The target was a bacterial nucleotidyltransferase, with the sequence: MSRLTNILAKLRAHEVELRERGVVHVAVFGSVVRSEHRADSDVDLFVDLTPKVADDFFAYAGIAADLEQIVGQEVDVARRDRLRAHVRPSAEAQAVYAF

The starting design was a 93-residue minibinder: MKKKKSPGAEEALKTLEELKANAANYLAKLKERFPGGTREQYSAIFSALTEVQKVNLLRPARKGYIDITPEEVDDLGRRAEEAYEEVIETYLN

Computed backbone of the complex, before any changes:
């Protein structure tokens, strides 16, 4: 089972809980998707969140912590709508959605 | 030049009042789940969340994914602490 497939399976297993927390979508992008990662590479995730959660400093922190615990590895979580303009198109094009 | 706000820079501009609103909303949820929490227990949860959010901003910023500086993250963290301590004090007194 690839690292990508394993990460997606973990995220999908928690879809209901994450959706109840205000997570609309979670996707993996970056080196894990391109198979350019090292074993100790961070996992790049982007998320779409409901507006209430997206703008809540403390709720977002809790979601990010939950994602790291679910994946079991260090994650770099970003909001898709907060990615820099030159980063976002590439991230979206390569992304593999858990949900 | 007038400073153009990037997504990360917008996060750095959150005011104390916005952070107090966020803290109040989160504390209401905590009290629902953990109604017997002490001031110290609630403060510890918010402190941990604040540190997580600081890391959550610094990691993607280091990779160039979002635009925020370590100084801006530190300033935001201090404002968040002021916010949640004030909210906890208000709700428990």
């Amino acid at each position: 089972m690839s690292r990508l497939t394993n990460i997606l399976a973990k995220l999908r297993a928690h879809e209901v809980e994450l959706r109840e927390r205000g997570v609309v979508h979670v996707a993996v992008f970056g080196s894990v998707v391109r198979s350019e990662h090292r074993a100790d590479s961070d996992v790049d995730l982007f998320v779409d969140l409901t507006p209430k959660v997206a703008d809540d400093f403390f709720a977002y922190a809790g979601i990010a912590a939950d994602l790291e615990q679910i994946v079991g590895q260090e994650v770099d979580v970003a909001r898709r709508d907060r990615l820099r303009a030159h980063v976002r198109p590439s991230a979206e094009a390569q992304a593999v959605y858990a949900f | 030049m007038k400073k153009k706000k990037s997504p990360g820079a917008e996060e750095a501009l959150k005011t104390l009042e916005e952070l107090k609103a966020n803290a109040a909303n989160y504390l209401a949820k905590l009290k629902e789940r953990f109604p017997g929490g002490t001031r110290e227990q609630y403060s510890a949860i918010f402190s941990a969340l604040t540190e997580v959010q600081k890391v959550n901003l610094l990691r993607p910023a280091r990779k160039g994914y979002i635009d925020i500086t370590p100084e801006e993250v530190d300033d935001l963290g201090r404002r968040a602490e002021e916010a949640y301590e004030e909210v906890i004090e208000t709700y428990l007194n």

On the target, the site comprised a helix bearing Phe57, Phe58, Tyr60 and Ala61, a strand running from Val75 to Arg79, and nearby charged residues, including Asp44, Glu68, Glu74, Arg82 and Arg84. Every structure and binding effect described here was computed rather than measured. Each design was made from, and compared with, the best one so far, called the template.

When N56F was made, the binder was predicted to bind far worse. Its Asn56, in helix 3, had rested against target Tyr60. The mutant yielded no reliable model of the complex, so crowding by the rigid phenyl ring could only be inferred.

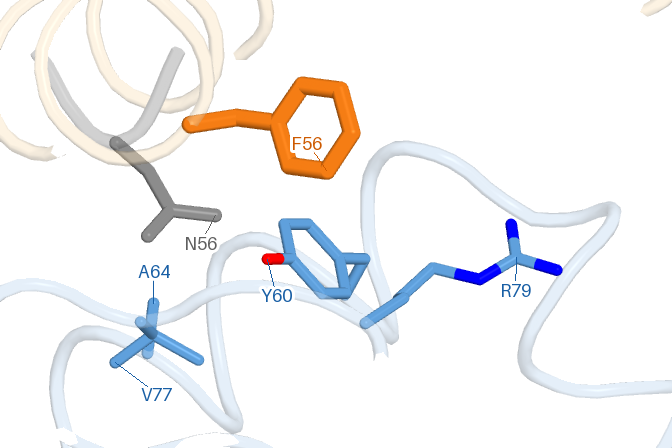
N56F near target Tyr60, Ala64, Val77 and Arg79, with the old side chain gray, the new one orange and target residues blue. Here and below, any dashes link polar atoms that lie close in one sampled model; the text goes by what most predictions agree on, which may be fewer bonds.

With D67E/L76F, the binder appeared in the model to bind much less tightly. Its loop residue Glu67 kept the salt bridge to target Arg84, and Phe76 in helix 4 still met target Phe57. However, binder Pro7, Lys14 and Thr50 lost contacts, suggesting that one or both larger side chains had shifted the fit.

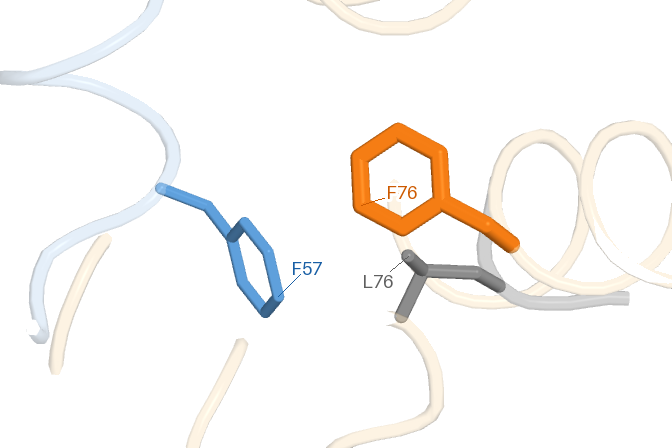
L76F beside target Phe57.

Relative to the template, D67E/A80I sharply lowered predicted affinity. Binder Ala80, in helix 4, had lain against target Phe57 and Phe58, where a branched isoleucine may not have fitted. No dependable pose emerged, and the lengthened acid at binder position 67 could also have contributed.

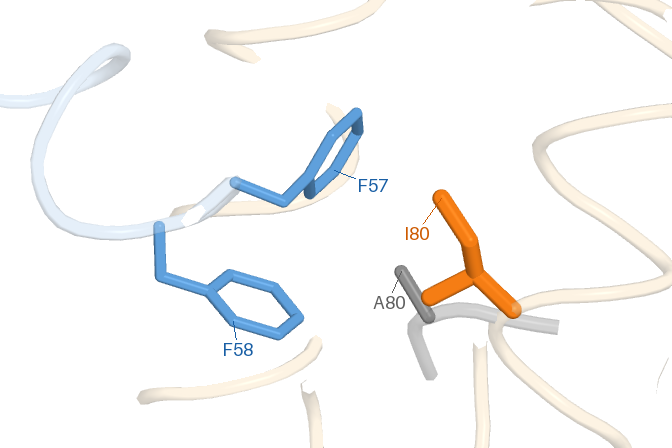
A80I beside target Phe57 and Phe58.

What L76K did was greatly reduce predicted binding, leaving the binder without a convincing placement. Its Leu76 had covered target Phe57, and lysine probably brought a charge where the ring needed a nonpolar neighbor.

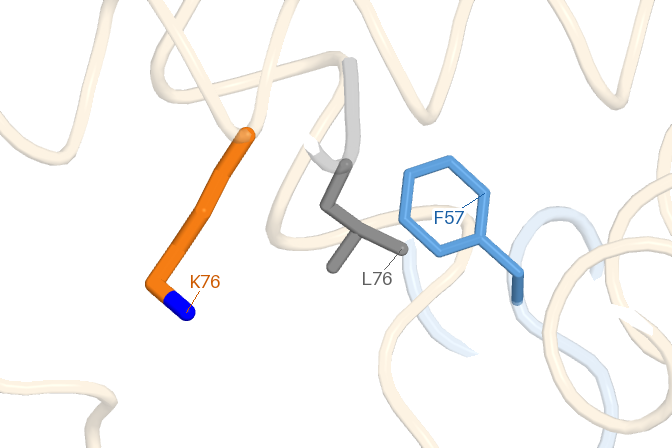
L76K beside target Phe57, with the variant laid onto the template's pose.

For F46M/K63R, both in helix 3, computed binding worsened greatly. Binder Met46 still touched target Phe58. Binder Arg63 retained the salt bridges to target Asp44 and Asp76 but no longer packed against the latter, and binder Pro7, Arg59 and Ala80 each lost a contact. Preserving chemical character was evidently not enough, although neither mutation could be singled out.

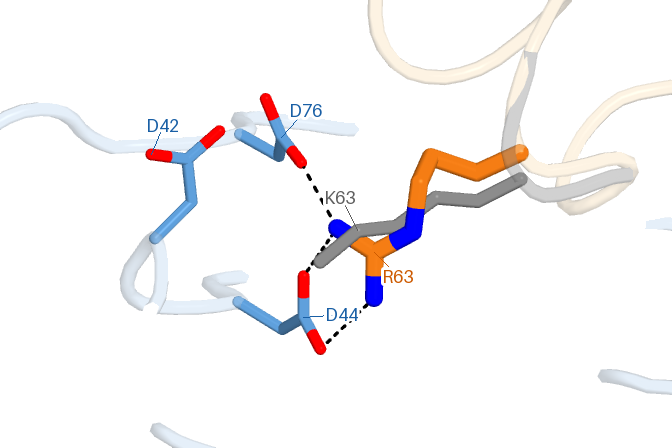
K63R near target Asp42, Asp44 and Asp76.

If N56L was introduced, the binder was expected to bind far worse. The leucine left target Tyr60 for Ala64 and Ala65, while binder Lys14 and Asn22 lost their hydrogen bonds to the target backbone. As with phenylalanine, a bulkier nonpolar group here seemed to disturb the wider interface.

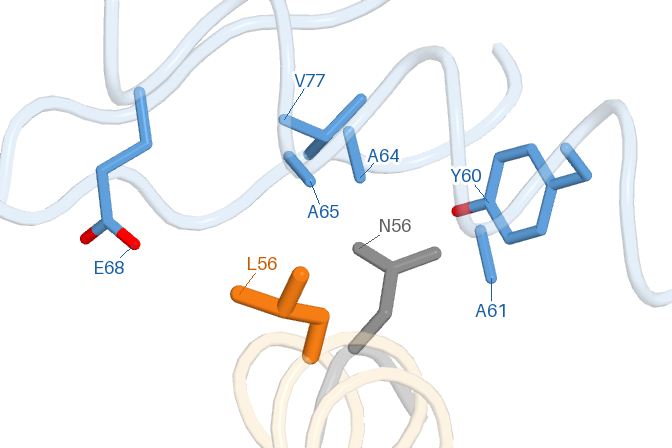
N56L among target Tyr60, Ala61, Ala64, Ala65, Glu68 and Val77.

With R59I/A80K, the binder appeared by computation to bind much less tightly, and had no credible pose. Its Arg59, in helix 3, had formed salt bridges with target Glu68 and Glu74 and a hydrogen bond to the Val75 backbone. Isoleucine could do none of this, and binder Lys80 brought a charge to the position facing the target's two phenylalanines. Either might have accounted for the loss.

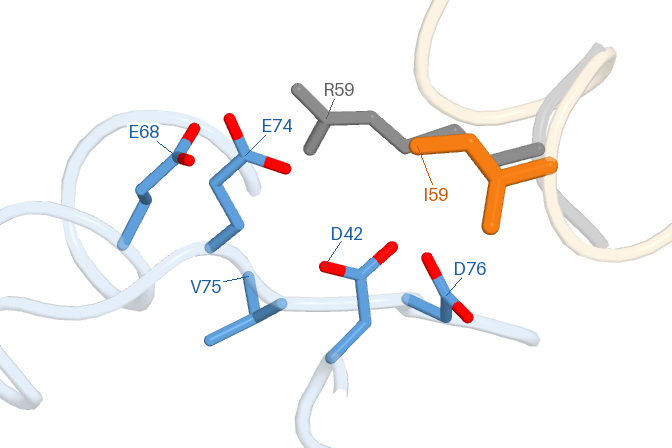
R59I near target Asp42, Glu68, Glu74, Val75 and Asp76.

Against the same baseline, Q53G raised predicted affinity. Binder Gln53, in helix 3, had pressed on target Phe57, Tyr60 and Ala61, whereas glycine only grazed Phe57 and Ala61. Glycine usually destabilizes a helix, but removing the side chain may have let the two surfaces settle together: binder Asn56 now hydrogen-bonded to target Tyr60 and reached Ala64. This design became the template.

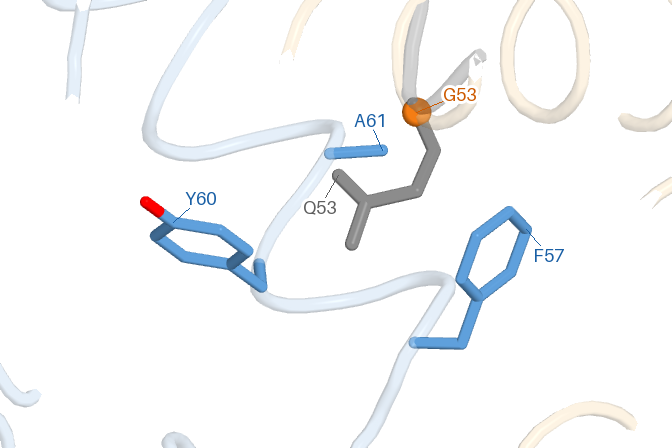
Q53G facing target Phe57, Tyr60 and Ala61.

The effect of N56V/K63A was to leave predicted binding about as it was. Binder Val56 lost the hydrogen bond but still packed against target Tyr60 and Ala64. Its compact size, or the new Gly53 background, may explain why it was tolerated when leucine and phenylalanine were not. Binder Ala63 gave up the salt bridges to target Asp44 and Asp76, which were therefore dispensable in this pairing. The template was kept.

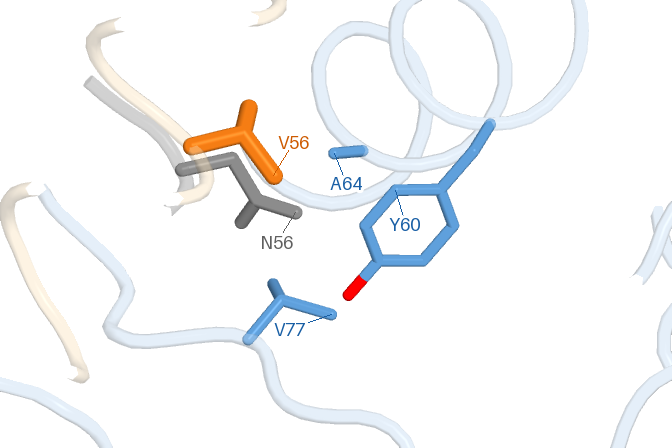
N56V near target Tyr60, Ala64 and Val77.

In the case of E10Y/Y26V, computed binding roughly held. In helix 1, binder Tyr10 replaced a salt bridge to target Arg82 with packing against the same residue. In helix 2, binder Val26 maintained contact with target Phe58 and Ala59, suggesting that an aromatic ring was not required there. Neither mutation was carried forward.

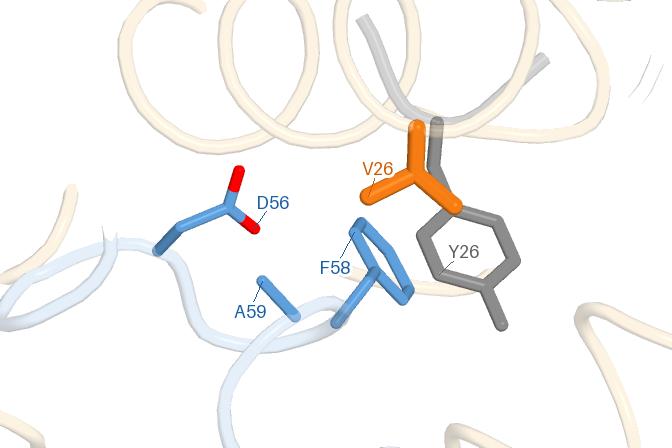
Y26V near target Asp56, Phe58 and Ala59.

When A23T/Y65N was made, the binder was predicted to bind far worse. Its Thr23, in helix 2, still touched target Phe58. In the binder's loop, Tyr65 had packed against target Phe29, Asp44 and Val87 and hydrogen-bonded to Asp44. The shorter asparagine kept only the Phe29 contact and a backbone hydrogen bond to target Arg84. Losing the ring was a plausible cause, but binder Asn22 also lost its packing on target Phe58, so the neighboring threonine may have shared responsibility.

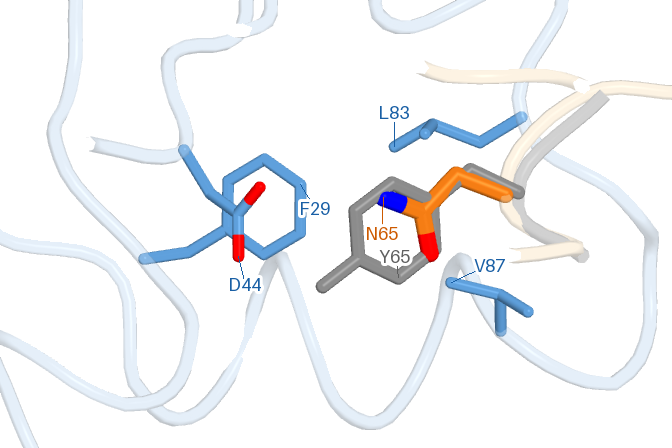
Y65N near target Phe29, Asp44, Leu83 and Val87.

With N22E, the binder appeared in the model to bind less tightly. The glutamate, in helix 2, preserved the packing on target Asp56 and Phe58 and the hydrogen bond to the Phe57 backbone. It also placed a negative charge beside target Asp56, and repulsion was the likely penalty. Farther away, binder Asn56 lost its hold on target Tyr60, and binder Arg59 its salt bridge to Glu68.

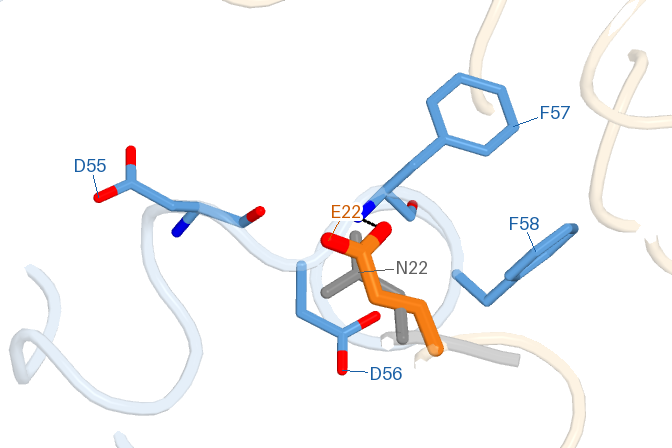
N22E beside target Asp55, Asp56, Phe57 and Phe58.

Compared with the template, F46L/P60L increased predicted affinity. Binder Leu46 took over the contact with target Phe58. Binder Pro60, also in helix 3, had scarcely reached the target strand, but leucine packed against its Asp76, Val77 and Ala78. Binder Arg59 gained a salt bridge to target Asp76, while binder Asn56 left target Tyr60. Filling a gap and removing a helix-distorting proline offered a reasonable explanation, though neither mutation was tested alone. Both joined Q53G in the new template.

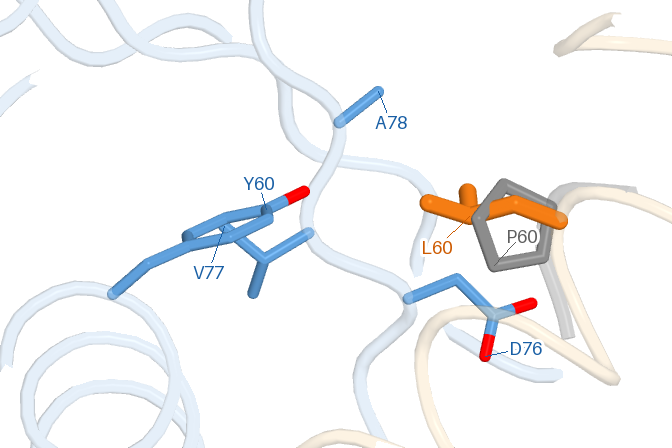
P60L near target Tyr60, Asp76, Val77 and Ala78.

What Y26R/A80F did was greatly reduce predicted binding. Binder Arg26 kept contact with target Phe58 but lost Ala59. Binder Phe80 touched both target Phe57 and Phe58, where alanine in this template touched only Phe57, yet binder Pro7 and Glu10 lost contacts with target Arg82. Every enlargement of Ala80 had fared badly, which suggested limited room, although each had come with a second mutation.

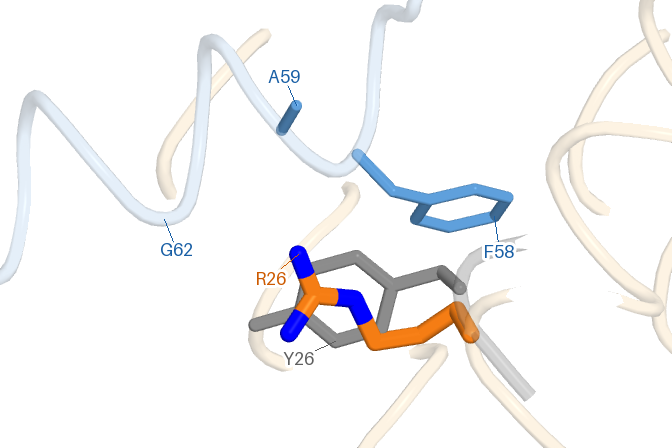
Y26R near target Phe58, Ala59 and Gly62.

For E11M/L49A, computed binding stayed about level. In helix 1, binder Met11 exchanged a salt bridge to target Arg79 for packing on Asp55, Phe57 and Tyr60. In helix 3, binder Ala49 gave up most of the contact with target Ala61. A gain may have offset a loss, or both may have mattered little. The template was unchanged.

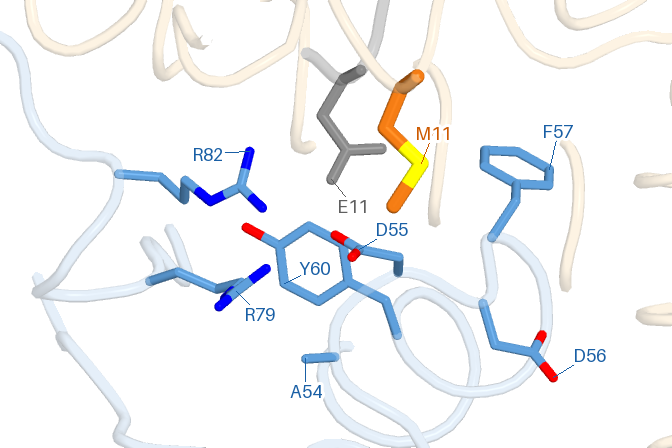
E11M among target Ala54, Asp55, Asp56, Phe57, Tyr60, Arg79 and Arg82.

If N25H/L60Y was introduced, the binder was expected to bind far worse. Its Asn25, in helix 2, had only brushed target Asp56, whereas its Leu60 had fitted against the target strand. Tyrosine may have been too large for that space, but with no trustworthy pose the histidine could not be excluded as a cause.

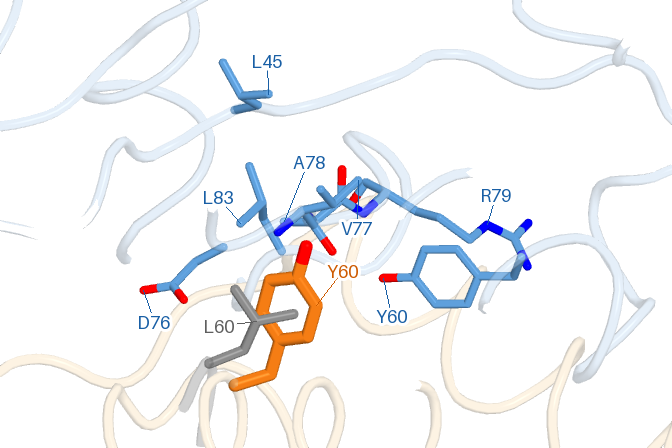
L60Y near target Tyr60, Asp76, Val77, Ala78 and Arg79, with the variant laid onto the template's pose.

The best design overall carried F46L/Q53G/P60L. It had a confidently modelled interface and was predicted to bind far better than the starting design. Its sequence was: MKKKKSPGAEEALKTLEELKANAANYLAKLKERFPGGTREQYSAILSALTEVGKVNLLRLARKGYIDITPEEVDDLGRRAEEAYEEVIETYLN

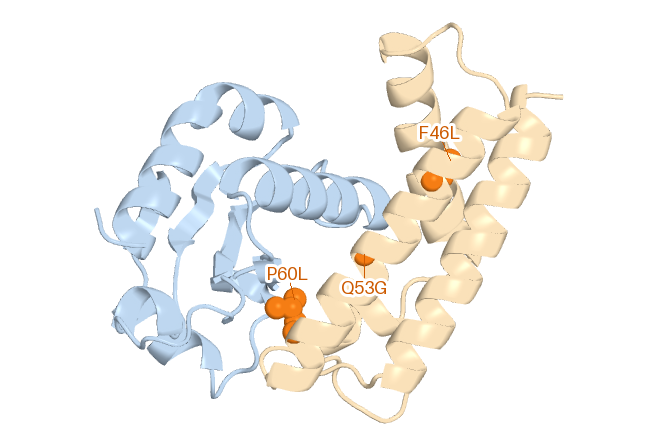
The final complex, with the target pale blue, the binder pale orange and the side chains that differ from the start as orange spheres.

Taken together, the predictions favored close, uncrowded packing around target Phe57 and Phe58, supplied by binder Leu19, Ala23, Tyr26, Leu46, Thr50, Leu76, Ala80 and Tyr84. They favored glycine over glutamine at binder position 53, a compact residue at 56, neutral asparagine at 22 and, with less certainty because the mutations were paired, alanine at 80 and leucine at 60 against the target strand. They also supported keeping binder Arg59 among the target's acidic residues and binder Tyr65 against target Phe29, Asp44 and Val87. The salt bridges from binder positions 10, 11 and 63 appeared more expendable. The features to avoid were a negative charge beside target Asp56, a positive charge against target Phe57, and extra bulk at binder position 56 and probably at 76 and 80.